# Fitting a nanobody to the helical face of a DUF2383 domain-containing protein

The target was a DUF2383 domain-containing protein from an unclassified *Microbacterium*. Its chosen site was mostly helical and chemically mixed: greasy residues such as Met18, Leu19, Met22 and Phe23 lay among charged ones, including Lys11, Glu29, Arg43, Asp46 and Arg50. A binder had to cover the greasy patches without stranding polar groups there, and to meet the charges with suitable partners.

The poses and rankings described here were all computed; none was measured. Numbering ran sequentially along each chain.

Target sequence: MNAQPERDPAKQLVTAKMLVAMFEAQLTEYADMSDHDRENTERGQDLTQRLPGLHQGHTHWTQRVKDLEHHITHTTSDTA

Starting nanobody, the first working design: QVQLQESGGGLVQAGGSLRLSCAASGNTFNIALMGWYRQAPGKERELVASITSQGITIYADSVKGRFTISRDNAKNTVYLQMNSLKPEDTAVYYCAAIELGYDPSTGRYIELTDYWGQGTQVTVSS

This is the structural model for those sequences.
């Protein structure tokens, strides 16, 4: 079985942070693009089409990072 | 589904170098992250390096300055250049890929699927 859910919160946190960075990079690329390039390049058209999903993905994974950080901290505090 | 094939492991003297490769095949369209993890005997698997499709990298503190991850998106291949190897780098190195599913019915990027290679042994002798 080559695909399985990840259960380690620390590994989940690393993954979530990398996804946030990925979404931020694509949103920044779009923001730095001229309107002309957004409309007239393959990359610009792709980012334009995906923009609502990029925003939703950024929001979702940013919240996931916060939830994972609280979980890890809360679990550590409870055992102290 | 996605298949990962590592290569490039082996036996090397301390101070030496190795270059690992991991080629992804199959339905790779939605692979968001690729990277390397390692597991030494009796230890937990740990992150070594990871890279996004945009080239953003993260490294474990223990390998910073010695290891470099890179990605060829056209070939769906990730590389780990390991320089200045130490005996403590001895481990099985696993390639990993993270698929981030886009659900067109909801417009959400939520579901993750992890893919792992079979692992390649790196042994650093003193």
């Amino acid at each position: 079985m080559n695909a399985q859910p990840e259960r380690d919160p620390a590994k989940q946190l690393v993954t979530a942070k990398m996804l946030v960075a990925m979404f931020e990079a694509q949103l920044t690329e779009y923001a730095d693009m001229s309107d002309h390039d957004r409309e007239n390049t393959e990359r610009g058209q792709d980012l334009t089409q995906r923009l609502p999903g990029l925003h939703q993905g950024h929001t979702h994974w940013t919240q996931r990072v916060k939830d994972l950080e609280h979980h890890i901290t809360h679990t550590t505090s409870d055992t102290a | 589904q996605v298949q990962l094939q590592e290569s490039g492991g082996g036996l090397v003297q301390a101070g030496g170098s190795l270059r690992l490769s991991c080629a992804a095949s199959g339905n790779t369209f939605n692979i968001a992250l690729m990277g390397w993890y390692r597991q030494a005997p009796g230890k937990e698997r740990e992150l070594v390096a990871s890279i996004t499709s945009q080239g953003i990298t993260i490294y474990a503190d223990s390998v910073k300055g010695r290891f470099t991850i890179s990605r060829d998106n056209a070939k769906n291949t990730v590389y780990l250049q390991m320089n200045s190897l130490k005996p403590e780098d001895t481990a099985v190195y696993y390639c990993a890929a993270i698929e981030l599913g886009y659900d067109p019915s909801t417009g959400r990027y939520i579901e993750l699927t992890d893919y792992w290679g079979q692992g390649t042994q790196v042994t650093v002798s003193s």

## Ser33, Arg51 and Val106

The first mutant carried serine in place of Leu33, arginine in place of Ile51 and valine in place of Thr106. In CDR1, Leu33 packed against the target's Thr15, Met18 and Leu19. Ile51, in CDR2, only grazed Met18, and Thr106, in CDR3, had no steady contact. The mutant ranked far worse, and the working design stood. No reliable placement on the target was predicted. Polar serine and charged arginine probably suited the greasy surface around Met18 poorly, though the three effects could not be separated.

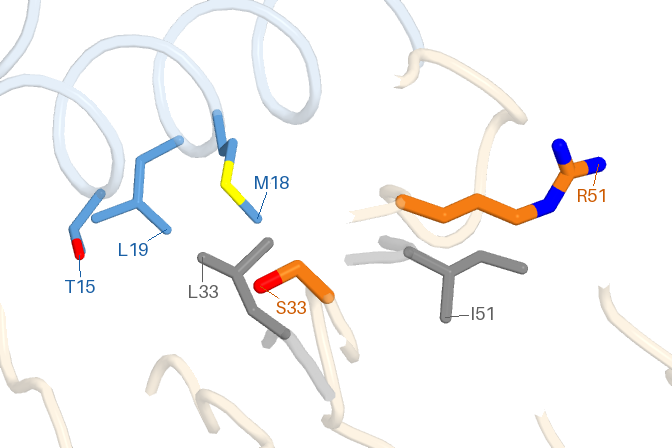
Serine in place of Leu33 and arginine in place of Ile51, with old side chains in gray, new ones in orange and the target's Thr15, Met18 and Leu19 in blue. Throughout, dashed lines are the polar contacts of just the one model drawn; the text follows the consensus of the predictions, so the two can differ.

## Asp51, Pro109, Tyr114 and Leu115

Four mutations came together: aspartate in place of Ile51, proline in place of Tyr109, tyrosine in place of Asp114 and leucine in place of Tyr115. Tyr109, in CDR3, packed on the target's Phe23 and Gly53, while its backbone hydrogen-bonded to Trp61. Ile51 brushed Met18, Asp114 sat near the like-charged Glu6, and Tyr115 skimmed Asn2 and Ala3. This mutant underperformed the working design in silico and was dropped. Its predicted pose was unreliable. Loss of the aromatic ring at 109 was one plausible cause among four changes.

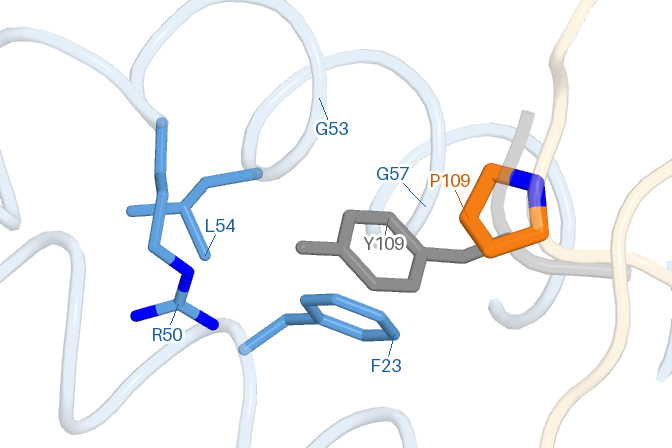
Proline in place of Tyr109, shown with the target's Phe23, Arg50, Gly53, Leu54 and Gly57.

## Leu110

Here leucine took the place of Ile110, a CDR3 residue that packed on the target's His60. The mutant ranked level with the working design, which was kept. Leu110 packed on His60 as well, as might be expected of two greasy side chains of equal size.

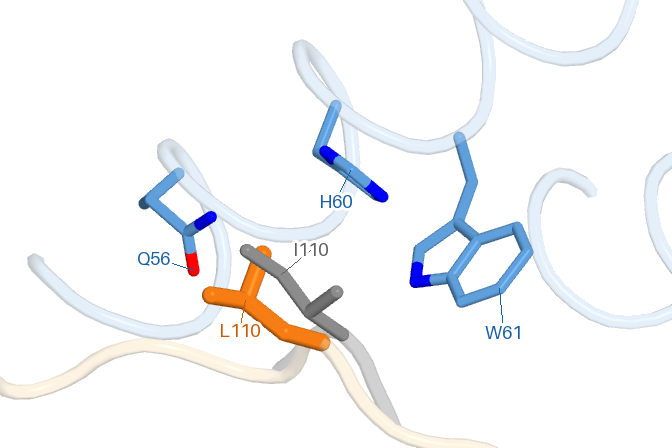
Leucine in place of Ile110, near the target's Gln56, His60 and Trp61.

## Pro32, Ala33 and Ile112

This mutant combined proline in place of Ala32, alanine in place of Leu33 and isoleucine in place of Leu112. Ala32 packed on the target's Met22, Leu33 on Thr15, Met18 and Leu19, and Leu112, in CDR3, on Leu19 and Trp61. Its ranking was about the same, so none of the mutations was carried forward. Pro32 touched both Leu19 and Met22, Ala33 merely grazed Met18, and Ile112 kept only Trp61. Elsewhere, Ser50 gained packing on Met18, and Tyr109 exchanged its backbone bond to Trp61 for a hydrogen bond to Arg50. These gains may have offset the losses.

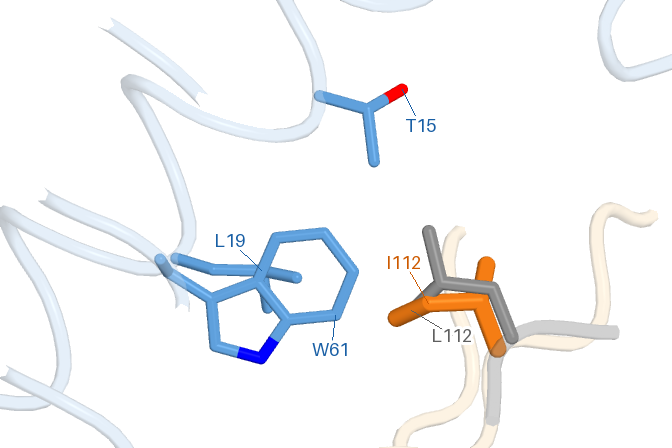
Isoleucine in place of Leu112, beside the target's Thr15, Leu19 and Trp61.

## Leu107

Leucine replaced Gly107, a CDR3 residue that lightly touched the target's Gly53 and Gln56. The result was a near tie, and the working design stayed. Leu107 made the same light contacts, so its larger side chain apparently found little to pack against.

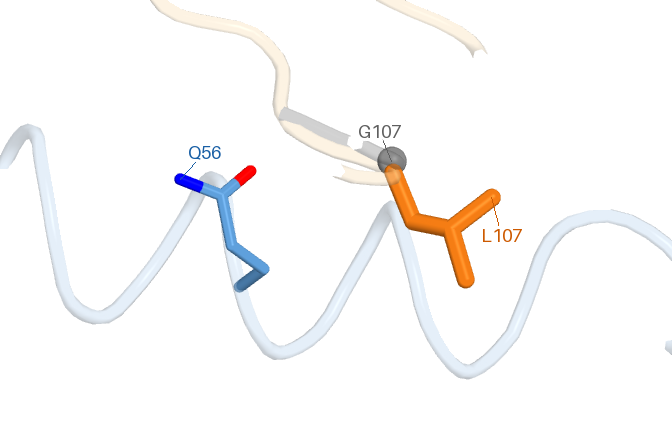
Leucine in place of Gly107, near the target's Gln56.

## Ser52, Ile108 and Lys110

The mutations were serine in place of Thr52, isoleucine in place of Arg108 and lysine in place of Ile110. Thr52, in CDR2, packed on the target's Met22; Arg108 and Ile110, both in CDR3, packed on Gln56 and His60. The trio ranked worse and was not adopted. The predicted interface could not be trusted. Swapping a greasy side chain for a charged one beside His60 may have contributed, but the trial did not isolate it.

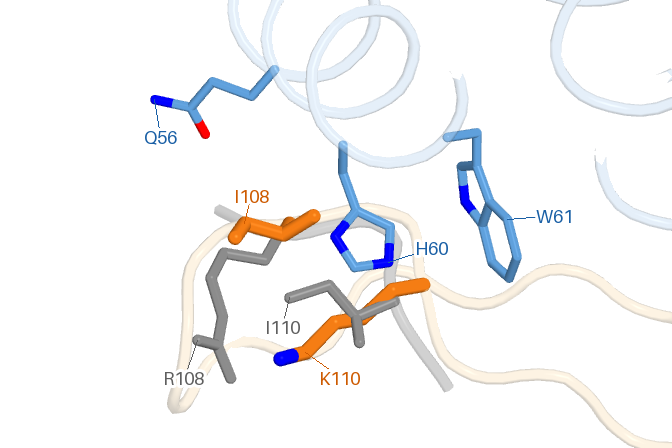
Lysine in place of Ile110 and isoleucine in place of Arg108, with the target's Gln56, His60 and Trp61.

## Asn58

A single mutation put asparagine in place of Ile58, the CDR2 residue packed on the target's Met18. In silico it underperformed the working design, which was retained. The model no longer gave a dependable pose. A polar amide was probably a poor substitute for a greasy side chain against Met18.

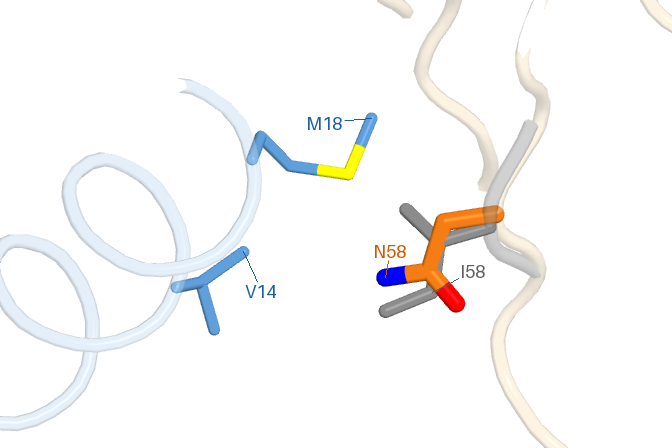
Asparagine in place of Ile58, laid onto the earlier design's pose beside the target's Val14 and Met18.

## Lys33, Leu98 and Gly113

Lysine stood in place of Leu33, leucine in place of Ile98 and glycine in place of Thr113. Leu33 packed on the target's Thr15, Met18 and Leu19, whereas Ile98 and Thr113, both in CDR3, only grazed Thr15 and Ala3 respectively. The mutant ranked worse and was set aside. The binder's placement became uncertain. A positive charge at 33, facing Met18 and Leu19, was a likely contributor.

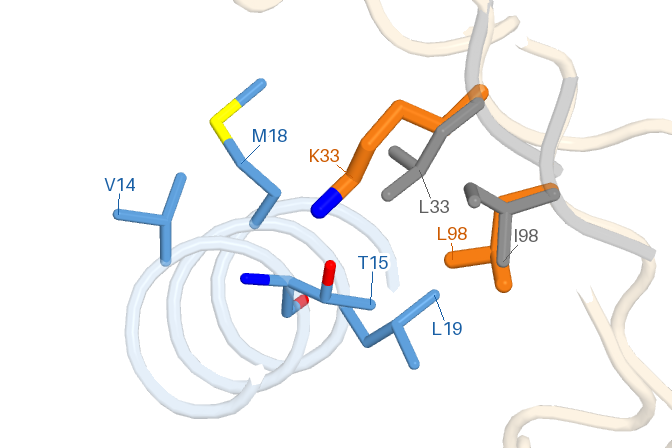
Lysine in place of Leu33 and leucine in place of Ile98, laid onto the earlier design's pose near the target's Val14, Thr15, Met18 and Leu19.

## Trp32

Tryptophan was placed where Ala32, in CDR1, packed on the target's Met22. This mutant ranked far worse, leaving the working design unchanged. No dependable contacts were predicted. Tryptophan, though greasy, was probably too large for the space alanine had filled.

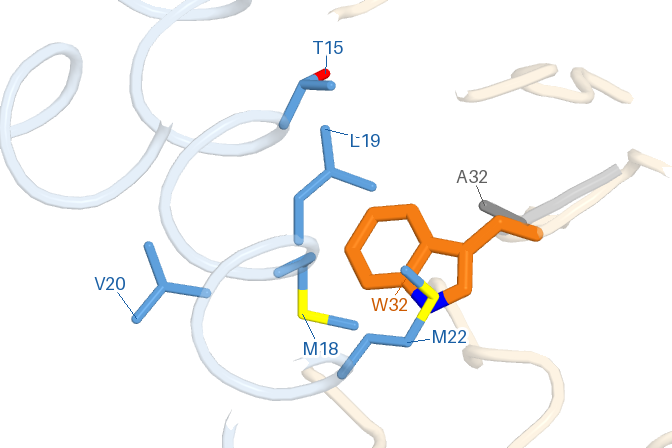
Tryptophan in place of Ala32, laid onto the earlier design's pose with the target's Thr15, Met18, Leu19, Val20 and Met22.

## Val33, Phe102 and Arg104

This mutant had valine in place of Leu33, phenylalanine in place of Tyr102 and arginine in place of Pro104. Leu33 packed on the target's Thr15, Met18 and Leu19; the two CDR3 residues, Tyr102 and Pro104, had no steady contact. It outperformed the working design in silico, and all three mutations were carried forward. Val33 packed on Met18 alone, while Ser50 also reached Met18 and Leu100 reached Leu19. Phe102 and Arg104 still lacked steady contacts. Valine's smaller but still greasy side chain seemed to suit Met18, though credit could not be divided.

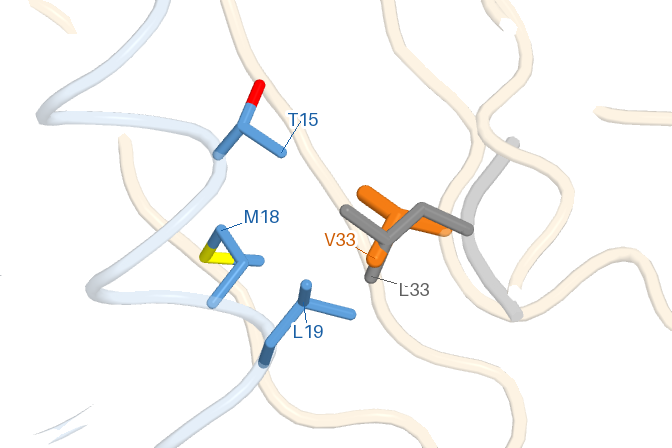
Valine in place of Leu33, near the target's Thr15, Met18 and Leu19.

## Ser29, Arg54, Asn58 and Val98

Built on that design, the next mutant had serine in place of Phe29, arginine in place of Gln54, asparagine in place of Ile58 and valine in place of Ile98. Phe29 had no steady contact, and Gln54 only grazed the target's Met22, Ala25, Gln26 and Arg43. Ile58 packed on Met18 and Ile98 on Thr15. The mutant ranked better, and all four mutations entered the working design. The pose shifted: Asn58 now packed on Ala21, and Val98 on Thr15, Met18 and Leu19. Arg54 packed on Arg43 despite their like charges, while the binder's framework Arg45 formed a salt bridge with Asp8. The wider greasy contact at 98 may have helped. Asn58, which had ranked worse alone, evidently depended on its surroundings.

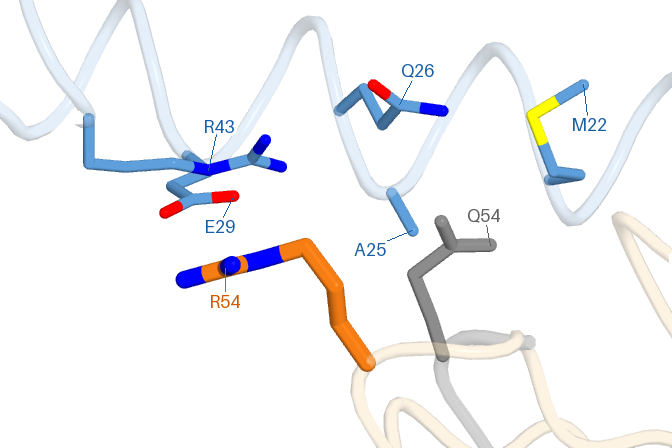
Arginine in place of Gln54, with the target's Met22, Ala25, Gln26, Glu29 and Arg43.

## Leu108

Leucine was tried in place of Arg108, which in the shifted pose had no steady target contact. The mutant ranked worse, so arginine stayed. Leu108 lightly touched the target's Gln56, and the contacts did not explain the poorer ranking.

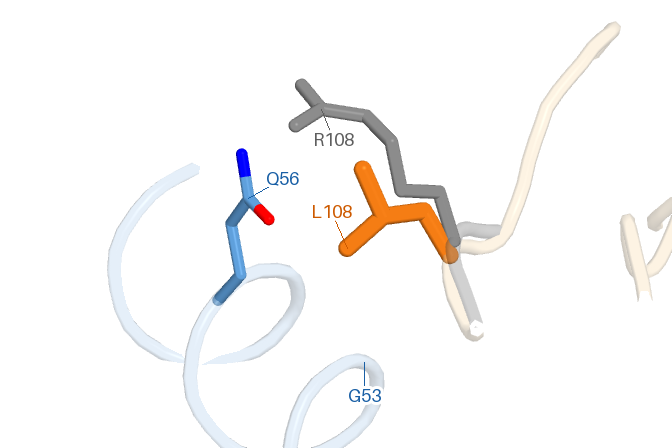
Leucine in place of Arg108, near the target's Gly53 and Gln56.

## Pro112

Proline replaced Leu112, which had also lost its steady target contact in the shifted pose. This mutant outperformed the working design in silico and took its place. Pro112 packed on the target's Leu19 and Trp61, and framework Arg45 gained packing on Lys11. The restored nonpolar contact at 112 offered a plausible reason.

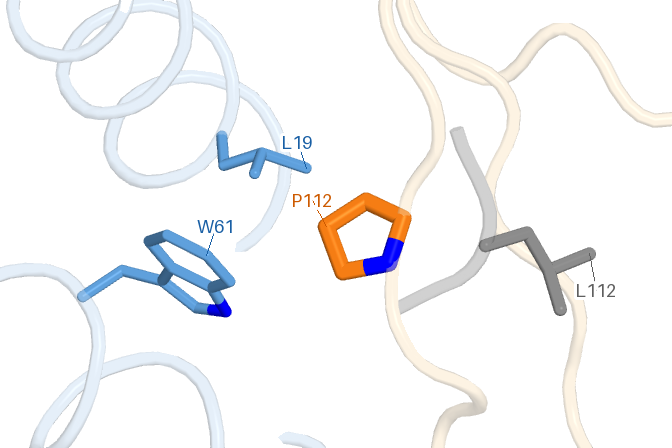
Proline in place of Leu112, beside the target's Leu19 and Trp61.

## Gly30, Leu110 and Asn114

Glycine in place of Asn30, leucine in place of Ile110 and asparagine in place of Asp114 were combined. Neither Asn30 nor Ile110 had a steady contact by now, while Asp114, in CDR3, packed on and hydrogen-bonded to the target's Thr15. The mutant ranked better, and all three mutations were kept. Asn114 preserved both contacts with Thr15, and positions 30 and 110 remained without steady ones. Removing a negative charge from a region containing Glu6 may have helped, but the trial did not isolate that change.

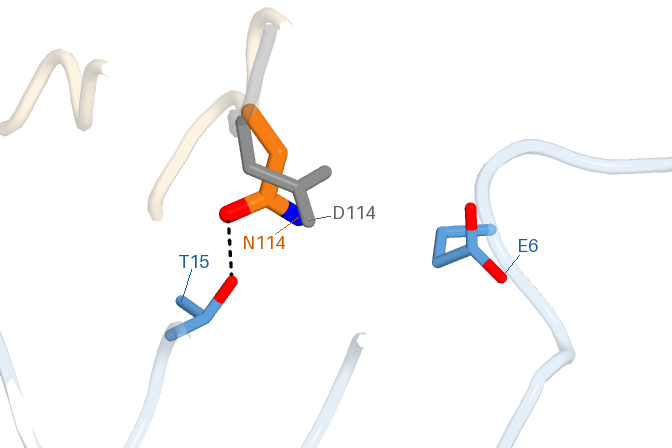
Asparagine in place of Asp114, near the target's Glu6 and Thr15.

## Asn54, Phe58 and Tyr102

Asparagine took the place of Arg54, phenylalanine that of Asn58 and tyrosine that of Phe102. Arg54 formed a salt bridge with the target's Glu29 and packed on Arg43; Asn58 packed on Ala21 and Phe102 on Arg50. The mutant ranked worse, and the working design held. Phe58 and Tyr102 kept their packing partners, but Asn54 had only a hydrogen bond to Glu29. Loss of the charge pair was the clearest change, though not a proven cause.

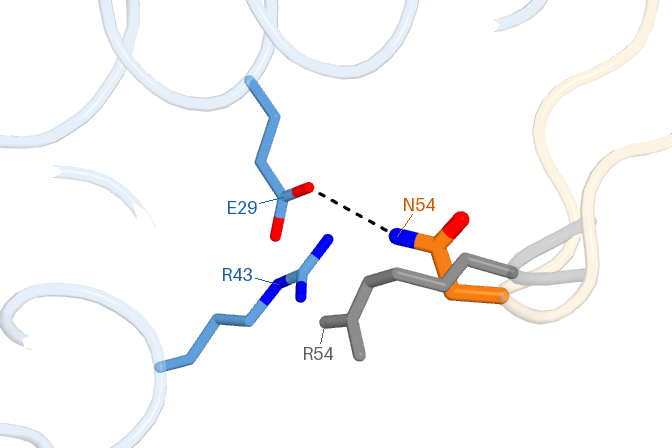
Asparagine in place of Arg54, with the target's Glu29 and Arg43.

## Tyr33, Ile109 and Gln114

Tyrosine replaced Val33, isoleucine replaced Tyr109 and glutamine replaced Asn114. Val33 packed on the target's Met18 and Met22. Tyr109 packed on Phe23, Gly53 and Leu54 and hydrogen-bonded to Arg50, while Asn114 packed on and hydrogen-bonded to Thr15. The combination ranked far worse and was discarded. Its pose was not predicted reliably. Isoleucine could supply neither the aromatic ring nor the hydroxyl of Tyr109, but the other two mutations may have mattered too.

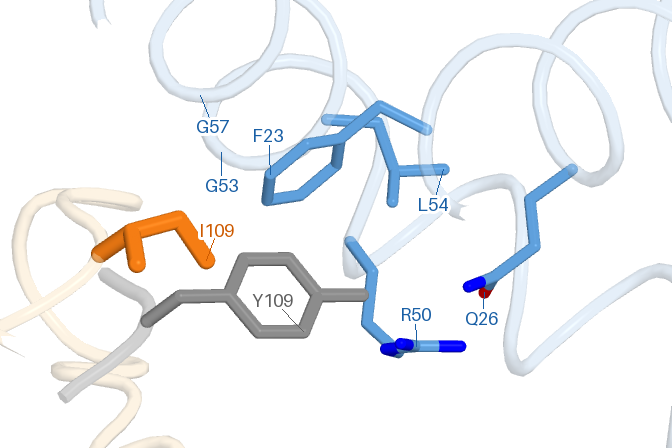
Isoleucine in place of Tyr109, near the target's Phe23, Gln26, Arg50, Gly53, Leu54 and Gly57.

## Ile34

Isoleucine was placed at Met34, a CDR1 residue that barely reached the target's Met18. The mutant was on a par with the working design, which was retained. Ile34 made the same slight contact, consistent with one greasy side chain replacing another.

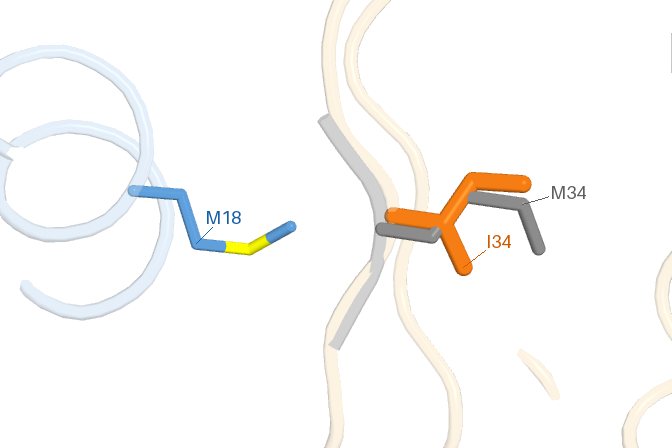
Isoleucine in place of Met34, beside the target's Met18.

## Ser104

Serine replaced Arg104, which in the working design formed a salt bridge with the target's Asp46, packed on and hydrogen-bonded to Gln49, and lay near like-charged Arg50. The two ranked about the same, and Arg104 was kept. Ser104 only grazed Gln49. Relief from the neighbouring positive charge may have balanced the lost contacts.

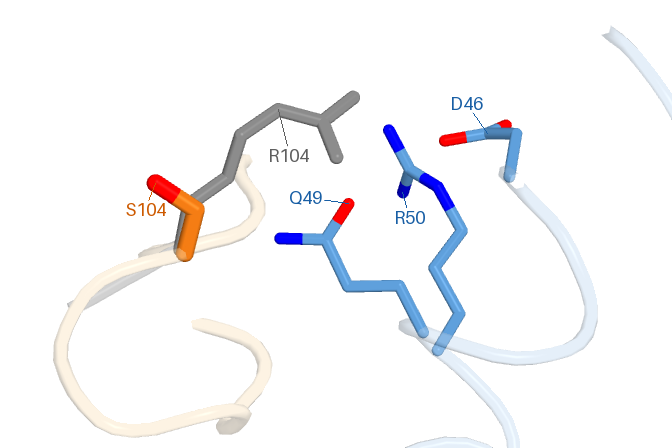
Serine in place of Arg104, with the target's Asp46, Gln49 and Arg50.

## The overall best design

The best design was the mutant that introduced Gly30, Leu110 and Asn114, together with all the mutations carried into it. It ranked far better than the starting nanobody, with a confidently predicted interface.

Final sequence: QVQLQESGGGLVQAGGSLRLSCAASGNTSGIAVMGWYRQAPGKERELVASITSRGITNYADSVKGRFTISRDNAKNTVYLQMNSLKPEDTAVYYCAAVELGFDRSTGRYLEPTNYWGQGTQVTVSS

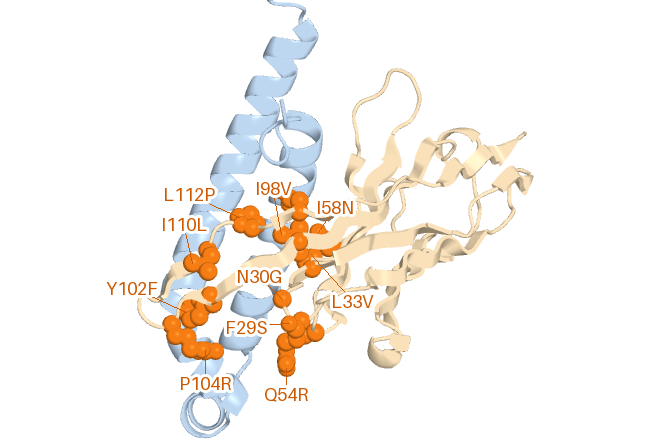
The whole final complex, with the target in pale blue, the binder in pale orange and the side chains that differ from the start as orange spheres.

## What this target wanted from a binder

The predictions favored a compact greasy side chain at 33, facing the target's Met18 and Met22. Valine belonged to a better-ranked combination, alanine to a neutral one, and serine, lysine and tyrosine to poorer ones. Valine at 98 fitted the same greasy strip, and proline at 112, tested alone, suited Leu19 and Trp61. Position 32 called for something small, since tryptophan alone was strongly disfavored.

Tyr109 was best left in place: it met Phe23, Gly53, Leu54 and Arg50, and both combinations that replaced it ranked lower. At 114, asparagine kept the contacts with Thr15 without a negative charge, whereas the sets containing tyrosine or glutamine fared worse. Arginine at 54 could pair with Glu29, although its benefit was never isolated. Arg104 also formed a charge pair, yet serine ranked about equally there, so that contact looked dispensable.

Position 58 depended on context: asparagine ranked worse alone in the original pose but belonged to the better combination that shifted it. Arg108 was worth keeping even without a clear contact to explain why. Above all, the predictions advised against placing charge opposite Met18 and Leu19, or bulk where the binder already sat close.